The target is bacterial phosphoglycerate mutase.

Target sequence: MHLYCLRHGETTYNVAGLCNDDPGDPAFLTERGVQQAEAAAERLRAVTLERIFVSALPRTQQTAAIVNRYHDLPITVHAGLNDIRSGFNNRPVSDYFAATAHDPLHARVNGGESLLDHKRRVIHFLDWLRAQSLRHVLVIAHEETLRVFAAHARGLADPDHRRLSFANGEILEFDL

Starting binder, the first template: MKKKFTKEEEEEQFKILKLIFEFYVKSNKGNVDVAYEQMLEMISNFKNKELKKEFEKRLKKLYKKKKKKKKKKKKKR

A model of the two together, with the target as the first chain:
Amino acid sequence: MHLYCLRHGETTYNVAGLCNDDPGDPAFLTERGVQQAEAAAERLRAVTLERIFVSALPRTQQTAAIVNRYHDLPITVHAGLNDIRSGFNNRPVSDYFAATAHDPLHARVNGGESLLDHKRRVIHFLDWLRAQSLRHVLVIAHEETLRVFAAHARGLADPDHRRLSFANGEILEFDL
Amino acid sequence: MKKKFTKEEEEEQFKILKLIFEFYVKSNKGNVDVAYEQMLEMISNFKNKELKKEFEKRLKKLYKKKKKKKKKKKKKR
Repeated sequence: MHLYCLRHGETTYNVAGLCNDDPGDPAFLTERGVQQAEAAAERLRAVTLERIFVSALPRTQQTAAIVNRYHDLPITVHAGLNDIRSGFNNRPVSDYFAATAHDPLHARVNGGESLLDHKRRVIHFLDWLRAQSLRHVLVIAHEETLRVFAAHARGLADPDHRRLSFANGEILEFDL
Repeated sequence: MKKKFTKEEEEEQFKILKLIFEFYVKSNKGNVDVAYEQMLEMISNFKNKELKKEFEKRLKKLYKKKKKKKKKKKKKR
């Protein structure tokens, strides 16, 4: 399977430096975020794709609606792709990092997921995806989700995946 | 957070929801009922109850319009 992974376009919560992991508090793309999704659409225009997968977070679905303009592909919403549940929804990302710094892999704060909890959830999604007998797919998700994909595809140890960084609108490719 | 929901912001957010709905109609091979239920599921999670009610009202109007057009095309076979 050849997997294309797209980080959703910039949202107002990205600009403000706030956690947004609750679909009940939707964040939508900024003007720059729309431009990033349009640029991704142009880059993927000539790529052969069979399916698009998105998270339950509306920002990934907005990005998909823009990116899919040249393909008209079926889309599947899959909650396994959701952003990590930080426990800090609507609060500064810096507060989340400070609260988890003592044990970045295992800390669960305010009822949130640990990094390893989130990795487990995303790996279950990948196992499910392989069973779908698809050859070329697009996943539109979140930076932490892309870290898990990249670390898994590259065989990185858990401490090393935290050093990965992906811009809004960035596209990665993996053979799985 | 209430500044995110001015009249201009509300209208812009609904334009986005309309785009996603039309996309779900295509993704479900023109099945407007399934697309509508997918949109209702997304909106049902929204915590702002006033915007949720307004978006549900506007989405229902759009759904009925698309369902009416779909039935006309089916009859013209």

All structures and binding changes here are computed predictions, and none has been confirmed by measurement.

## Mutant 1

Is the binder weaker or stronger with L17N, F23H and F46G?

Weaker, by prediction. In the template, binder F23 rests against target A65, N68 and I75, F46 meets target P26, and L17 grazes target F28. The mutant cannot be placed reliably. Losing hydrophobic surface is a likely cause, though no single substitution can be blamed.

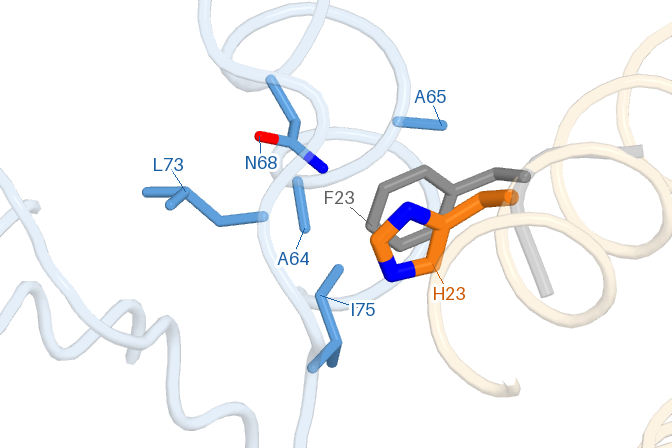
F23H, with the old side chain gray, the new one orange, and target residues including A65, N68 and I75 blue. Dashes in these pictures mark polar contacts in a single prediction; the text goes by what most predictions agree on, which may be fewer bonds.

## Mutant 2

Is M42L a favourable change for binding?

No, it is predicted to be unfavourable. M42, on the binder's second helix, lies against target P58. Leucine is also hydrophobic, yet no dependable binding position emerges, and the contacts do not explain why.

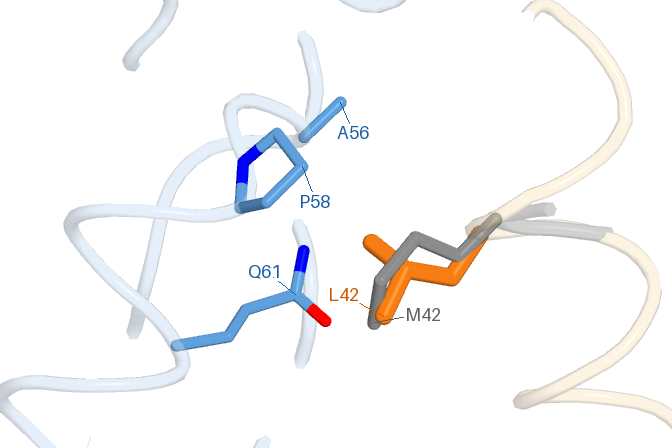
M42L beside target A56, P58 and Q61.

## Mutant 3

Does Y24K strengthen or weaken the complex?

It weakens the modelled complex, leaving its arrangement uncertain. Y24, on the binder's first helix, hydrogen-bonds to target Q61 and leans on target V77. A flexible, charged lysine probably cannot do both jobs.

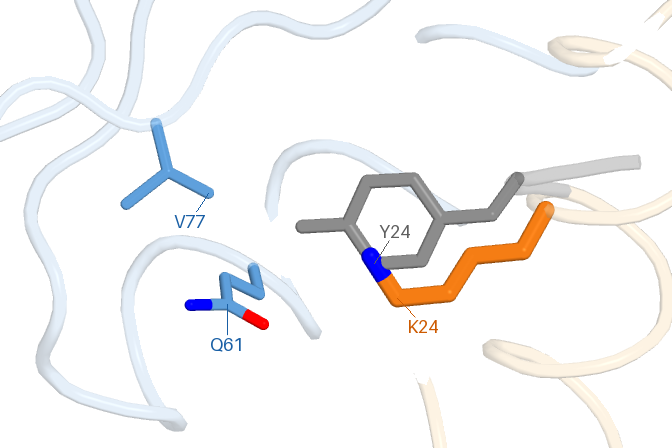
Y24K with target Q61 and V77.

## Mutant 4

Do F5Y, S27G and F55L loosen or tighten the binder's grip?

They tighten the predicted grip, and this mutant becomes the template. Binder Y5 and L55 reach target P26 and F28 respectively, whereas neither phenylalanine held a lasting contact. Binder G27 gives up serine's hydrogen bond to the backbone of target I75.

The binder also shifts, bringing its L17 onto target F28 and its I20 onto target I66, while losing the links from Y24 to target Q61 and K26 to target D72. Added packing may outweigh the lost polar bonds, but the substitutions cannot be judged separately.

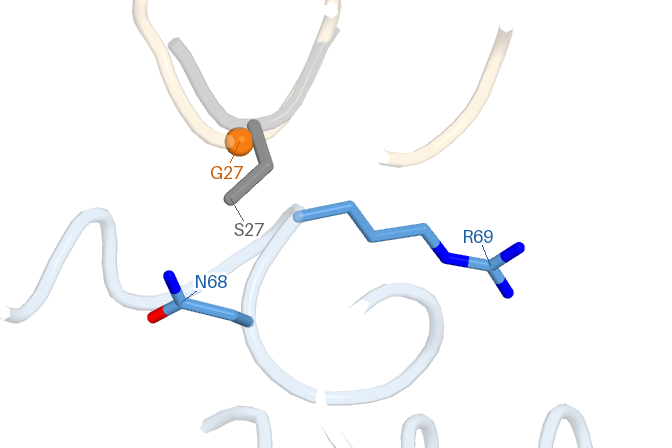
S27G near target N68 and R69.

## Mutant 5

Weaker or stronger: the binder with Q13M?

Much stronger in the prediction, so Q13M joins the template. On the first helix, glutamine touched only target F28, while methionine spans target P26 and F28. A flexible, nonpolar chain plausibly suits these two rings better than an amide does.

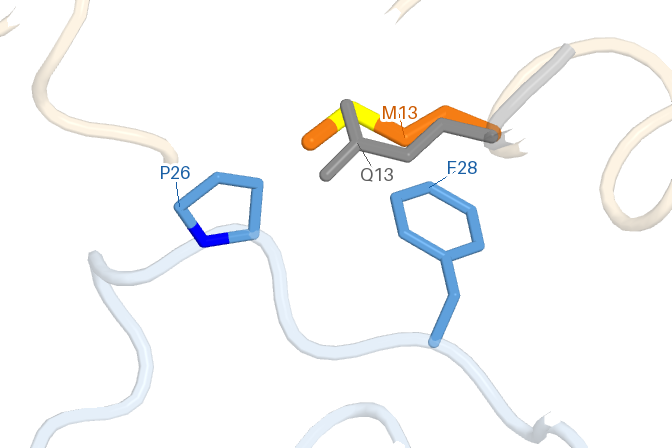
Q13M with target P26 and F28.

## Mutant 6

Would F23V favour binding?

No, it is computed to be very unfavourable. Binder F23 now contacts target E38, A65, I66 and R69, whereas valine reaches only A65 and N68. Binder Y5, I20 and Y24 lose contacts too. Valine seems too small to cover this stretch of target helix.

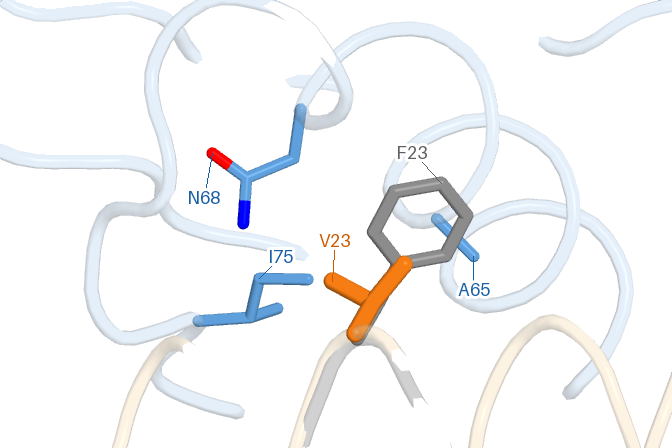
F23V beside target A65, N68 and I75.

## Mutant 7

Do F23M, K29Q and F46L strengthen or weaken the complex?

They are predicted to weaken it greatly, with no trustworthy placement. The binder loses the F23 ring, the K29 charge that paired with target D72, and the F46 ring that covered target D25, P26, F28 and P58. Any of these losses could contribute.

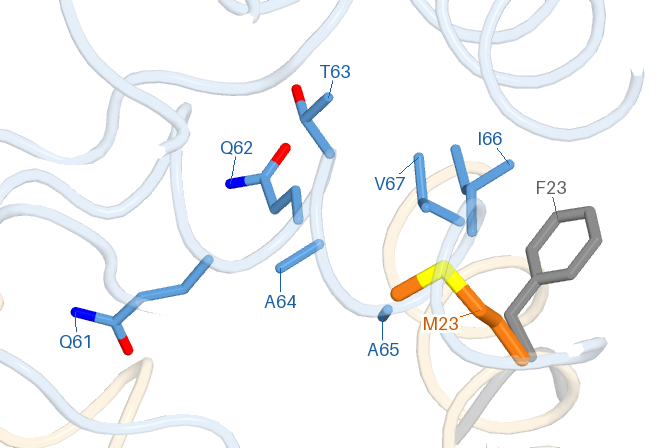
F23M along target Q61 to V67.

## Mutant 8

Is the grip loosened or tightened by I16F, K26R and M42L?

Tightened, in the model, and all three enter the template. Binder F16 keeps isoleucine's contact with target F28 and adds Q62. Where lysine only brushed target R69, binder R26 hydrogen-bonds to that residue's backbone and forms a salt bridge with target D72. Binder L42 keeps target P58 but drops Q61 and Q62.

The binder shifts, restoring its Y24 hydrogen bond to target Q61 and easing its Y5 off target P26. M42L hurt on its own earlier, so it may simply be tolerated here.

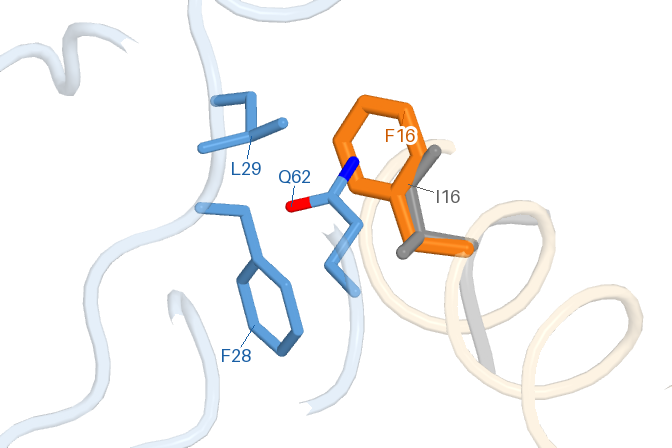
I16F with target F28, L29 and Q62.

## Mutant 9

Is the binder weaker or stronger with Y5F, L19F and Y24M?

Far weaker, by prediction, and its position is unresolved. Binder Y5 and L19 hardly meet the target, but Y24 bonds to target Q61 and rests on target I75. Methionine lacks the bonding hydroxyl, which may be part of the cost.

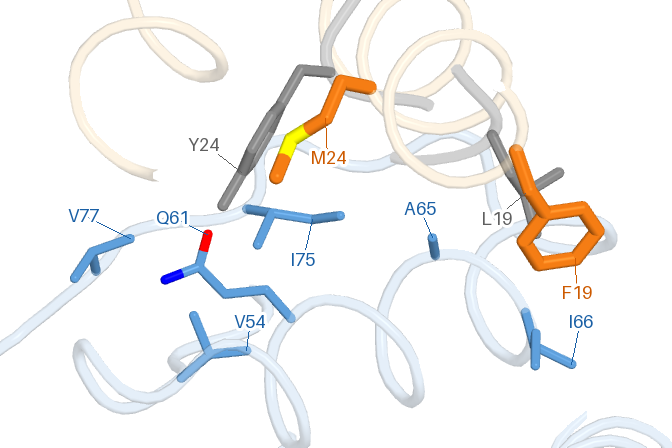
Y24M and L19F near target Q61, A65, I66 and I75.

## Mutant 10

Are L42Q, N45A and K47Q favourable for binding?

No, they are predicted to be highly unfavourable, and no reliable complex results. In the template, binder L42 meets target P58, N45 meets target P23, and K47 forms salt bridges with target D22 and D25. Removing the charge beside this acidic loop probably hurts, though its share is unknown.

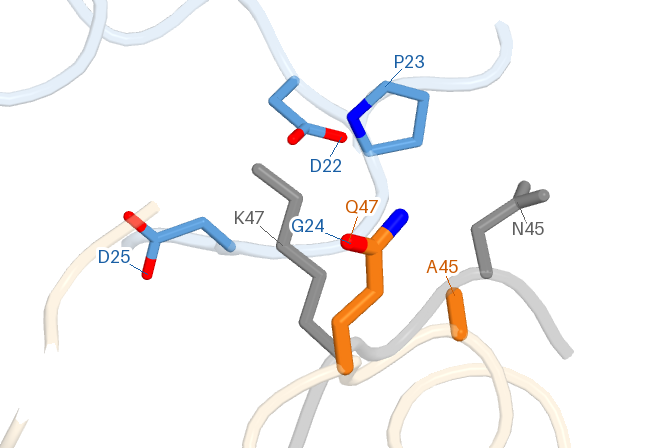
K47Q and N45A beside target D22, P23, G24 and D25.

## Mutant 11

Does N45V strengthen or weaken the complex?

It sharply weakens the computed complex. Asparagine and valine both touch target P23, so the contacts offer no explanation. Valine's branching may suit this binder loop's shape poorly.

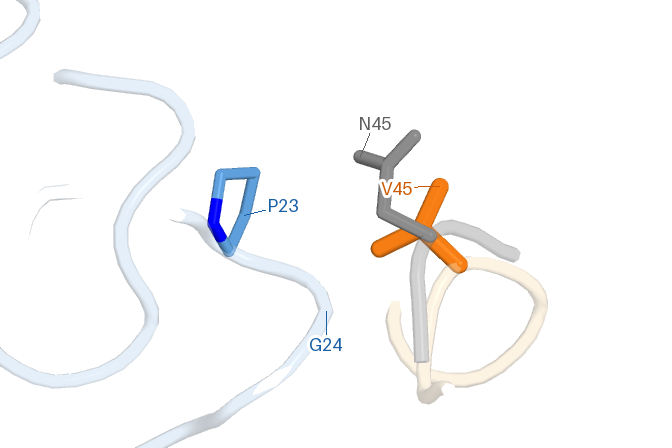
N45V with target P23 and G24.

## Mutant 12

Do Y5F, L17T and G27H loosen or tighten the grip?

They loosen the predicted grip considerably. Binder positions 5 and 17 lose their faint contacts, while H27, like glycine, only skims target D72, L73 and P74. The binder shifts, and its M13, I20 and F23 leave target F28, Q61 and R69 respectively. New packing by binder L19 and F23 apparently fails to compensate.

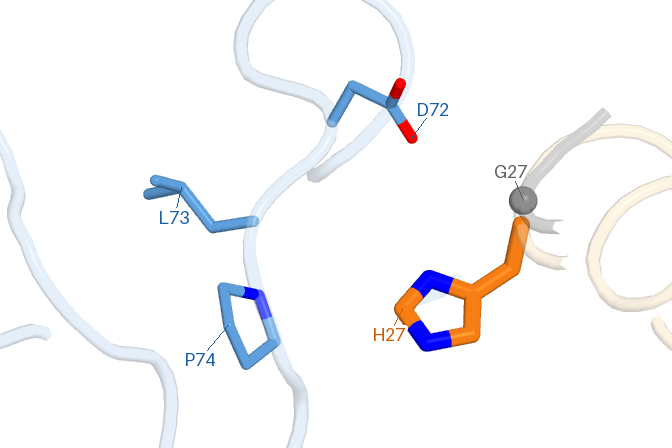
G27H near target D72, L73 and P74.

## Mutant 13

Weaker or stronger: the binder with L19F alone?

Much weaker, as modelled. Leucine scarcely reaches target A65 and I66, while phenylalanine presses against both. That added contact does not account for the loss, though the ring may crowd the target helix.

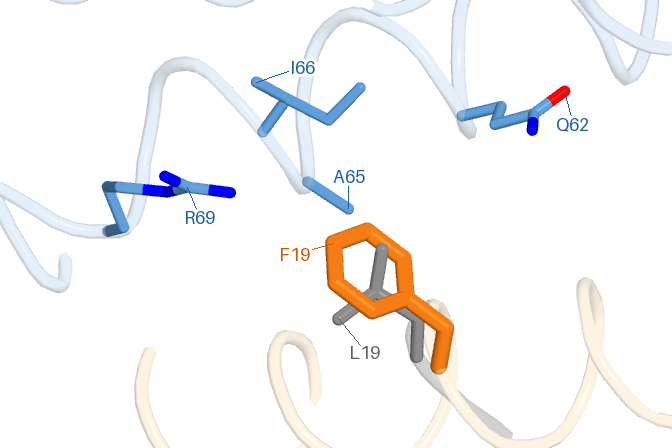
L19F with target Q62, A65, I66 and R69.

## Mutant 14

Would M13F, G27A and K70V favour binding?

No, the prediction is strongly unfavourable, with no convincing fit. In the template, binder M13 sits on target F28, G27 lies by the target's D72 to P74 loop, and K70 makes no lasting contact. Extra bulk at 13 or 27 may interfere, but neither is tested alone.

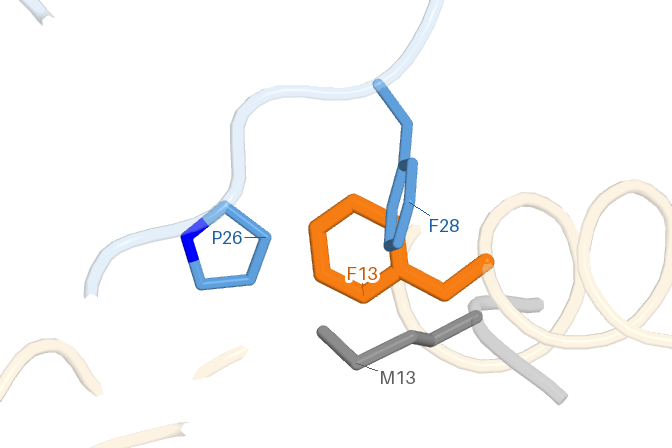
M13F beside target P26 and F28.

## Mutant 15

Does N31D strengthen or weaken the complex?

It is predicted to do neither, and the template stays. Neither side chain in this binder loop holds on to the target, which probably explains why the new charge matters little.

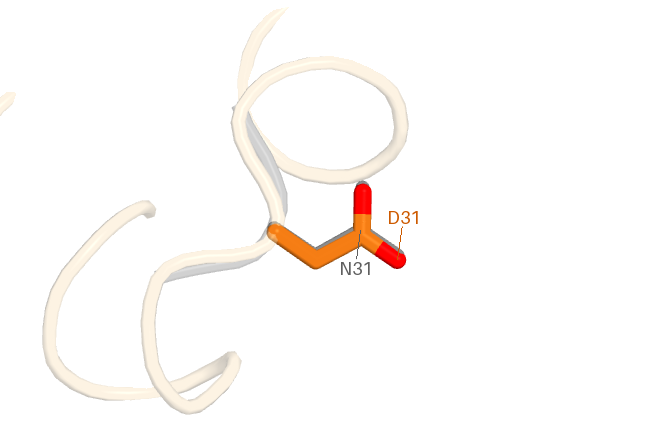
N31D, with no target residue close enough to draw.

## Mutant 16

Is the grip loosened or tightened by E54Y?

Neither: the computed grip is essentially unchanged, and E54Y is not kept. Both side chains at this third-helix position lack steady target contact. Binder L42 picks up target Q61, without evident benefit.

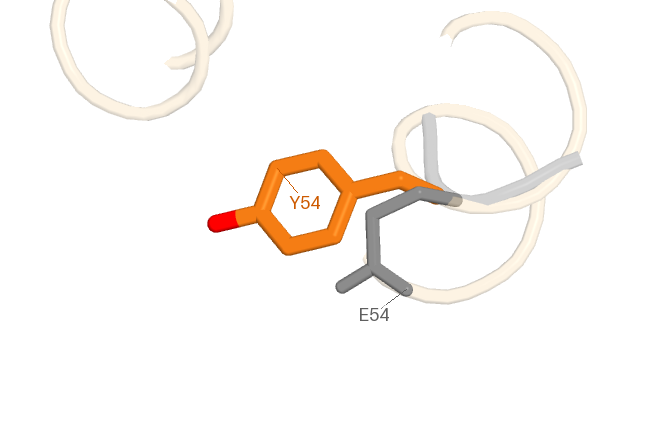
E54Y, with no target residue within drawing range.

## Mutant 17

Is the binder weaker or stronger with F23L?

Far weaker, by prediction, and it cannot be placed with confidence. Binder F23 covers target A65, N68 and R69. Leucine, like valine, is hydrophobic, so the broad aromatic ring itself appears to matter.

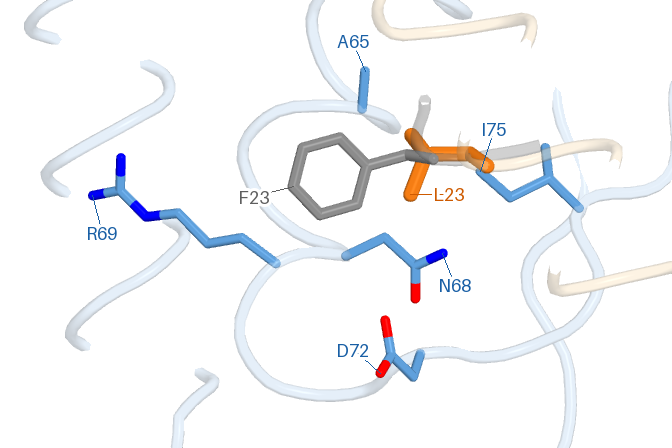
F23L near target A65, N68, R69, D72 and I75.

## What the target wants

The best design is mutant 8, predicted to bind far better than the start. It carries F5Y, Q13M, I16F, K26R, S27G, M42L and F55L.

Final sequence: MKKKYTKEEEEEMFKFLKLIFEFYVRGNKGNVDVAYEQMLELISNFKNKELKKELEKRLKKLYKKKKKKKKKKKKKR

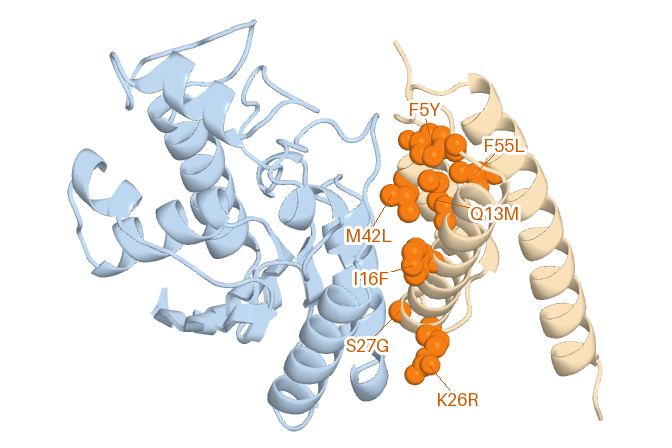
The whole final complex, with the target pale blue, the binder pale orange and side chains that differ from the start as orange spheres.

The predictions favour a largely hydrophobic face on the binder's first helix: methionine at 13 on target F28, phenylalanine at 23 across target A65, N68 and R69, and tyrosine at 24 bonding to target Q61. Single substitutions support each of these. Binder F16 on target F28 and Q62, and R26 paired with target D72, have support only as part of a group.

Binder I20 on target Q61 and Q62, and L42 and F46 on target P58, extend the modelled packing. At the target's acidic loop, the predictions favour asparagine over valine at binder position 45 and, less certainly, a positive charge at 47.

They argue against smaller aliphatic residues at binder position 23, lysine at 24 and phenylalanine at 19. The substitutions tried away from the interface, at 31 and 54, bring no predicted gain.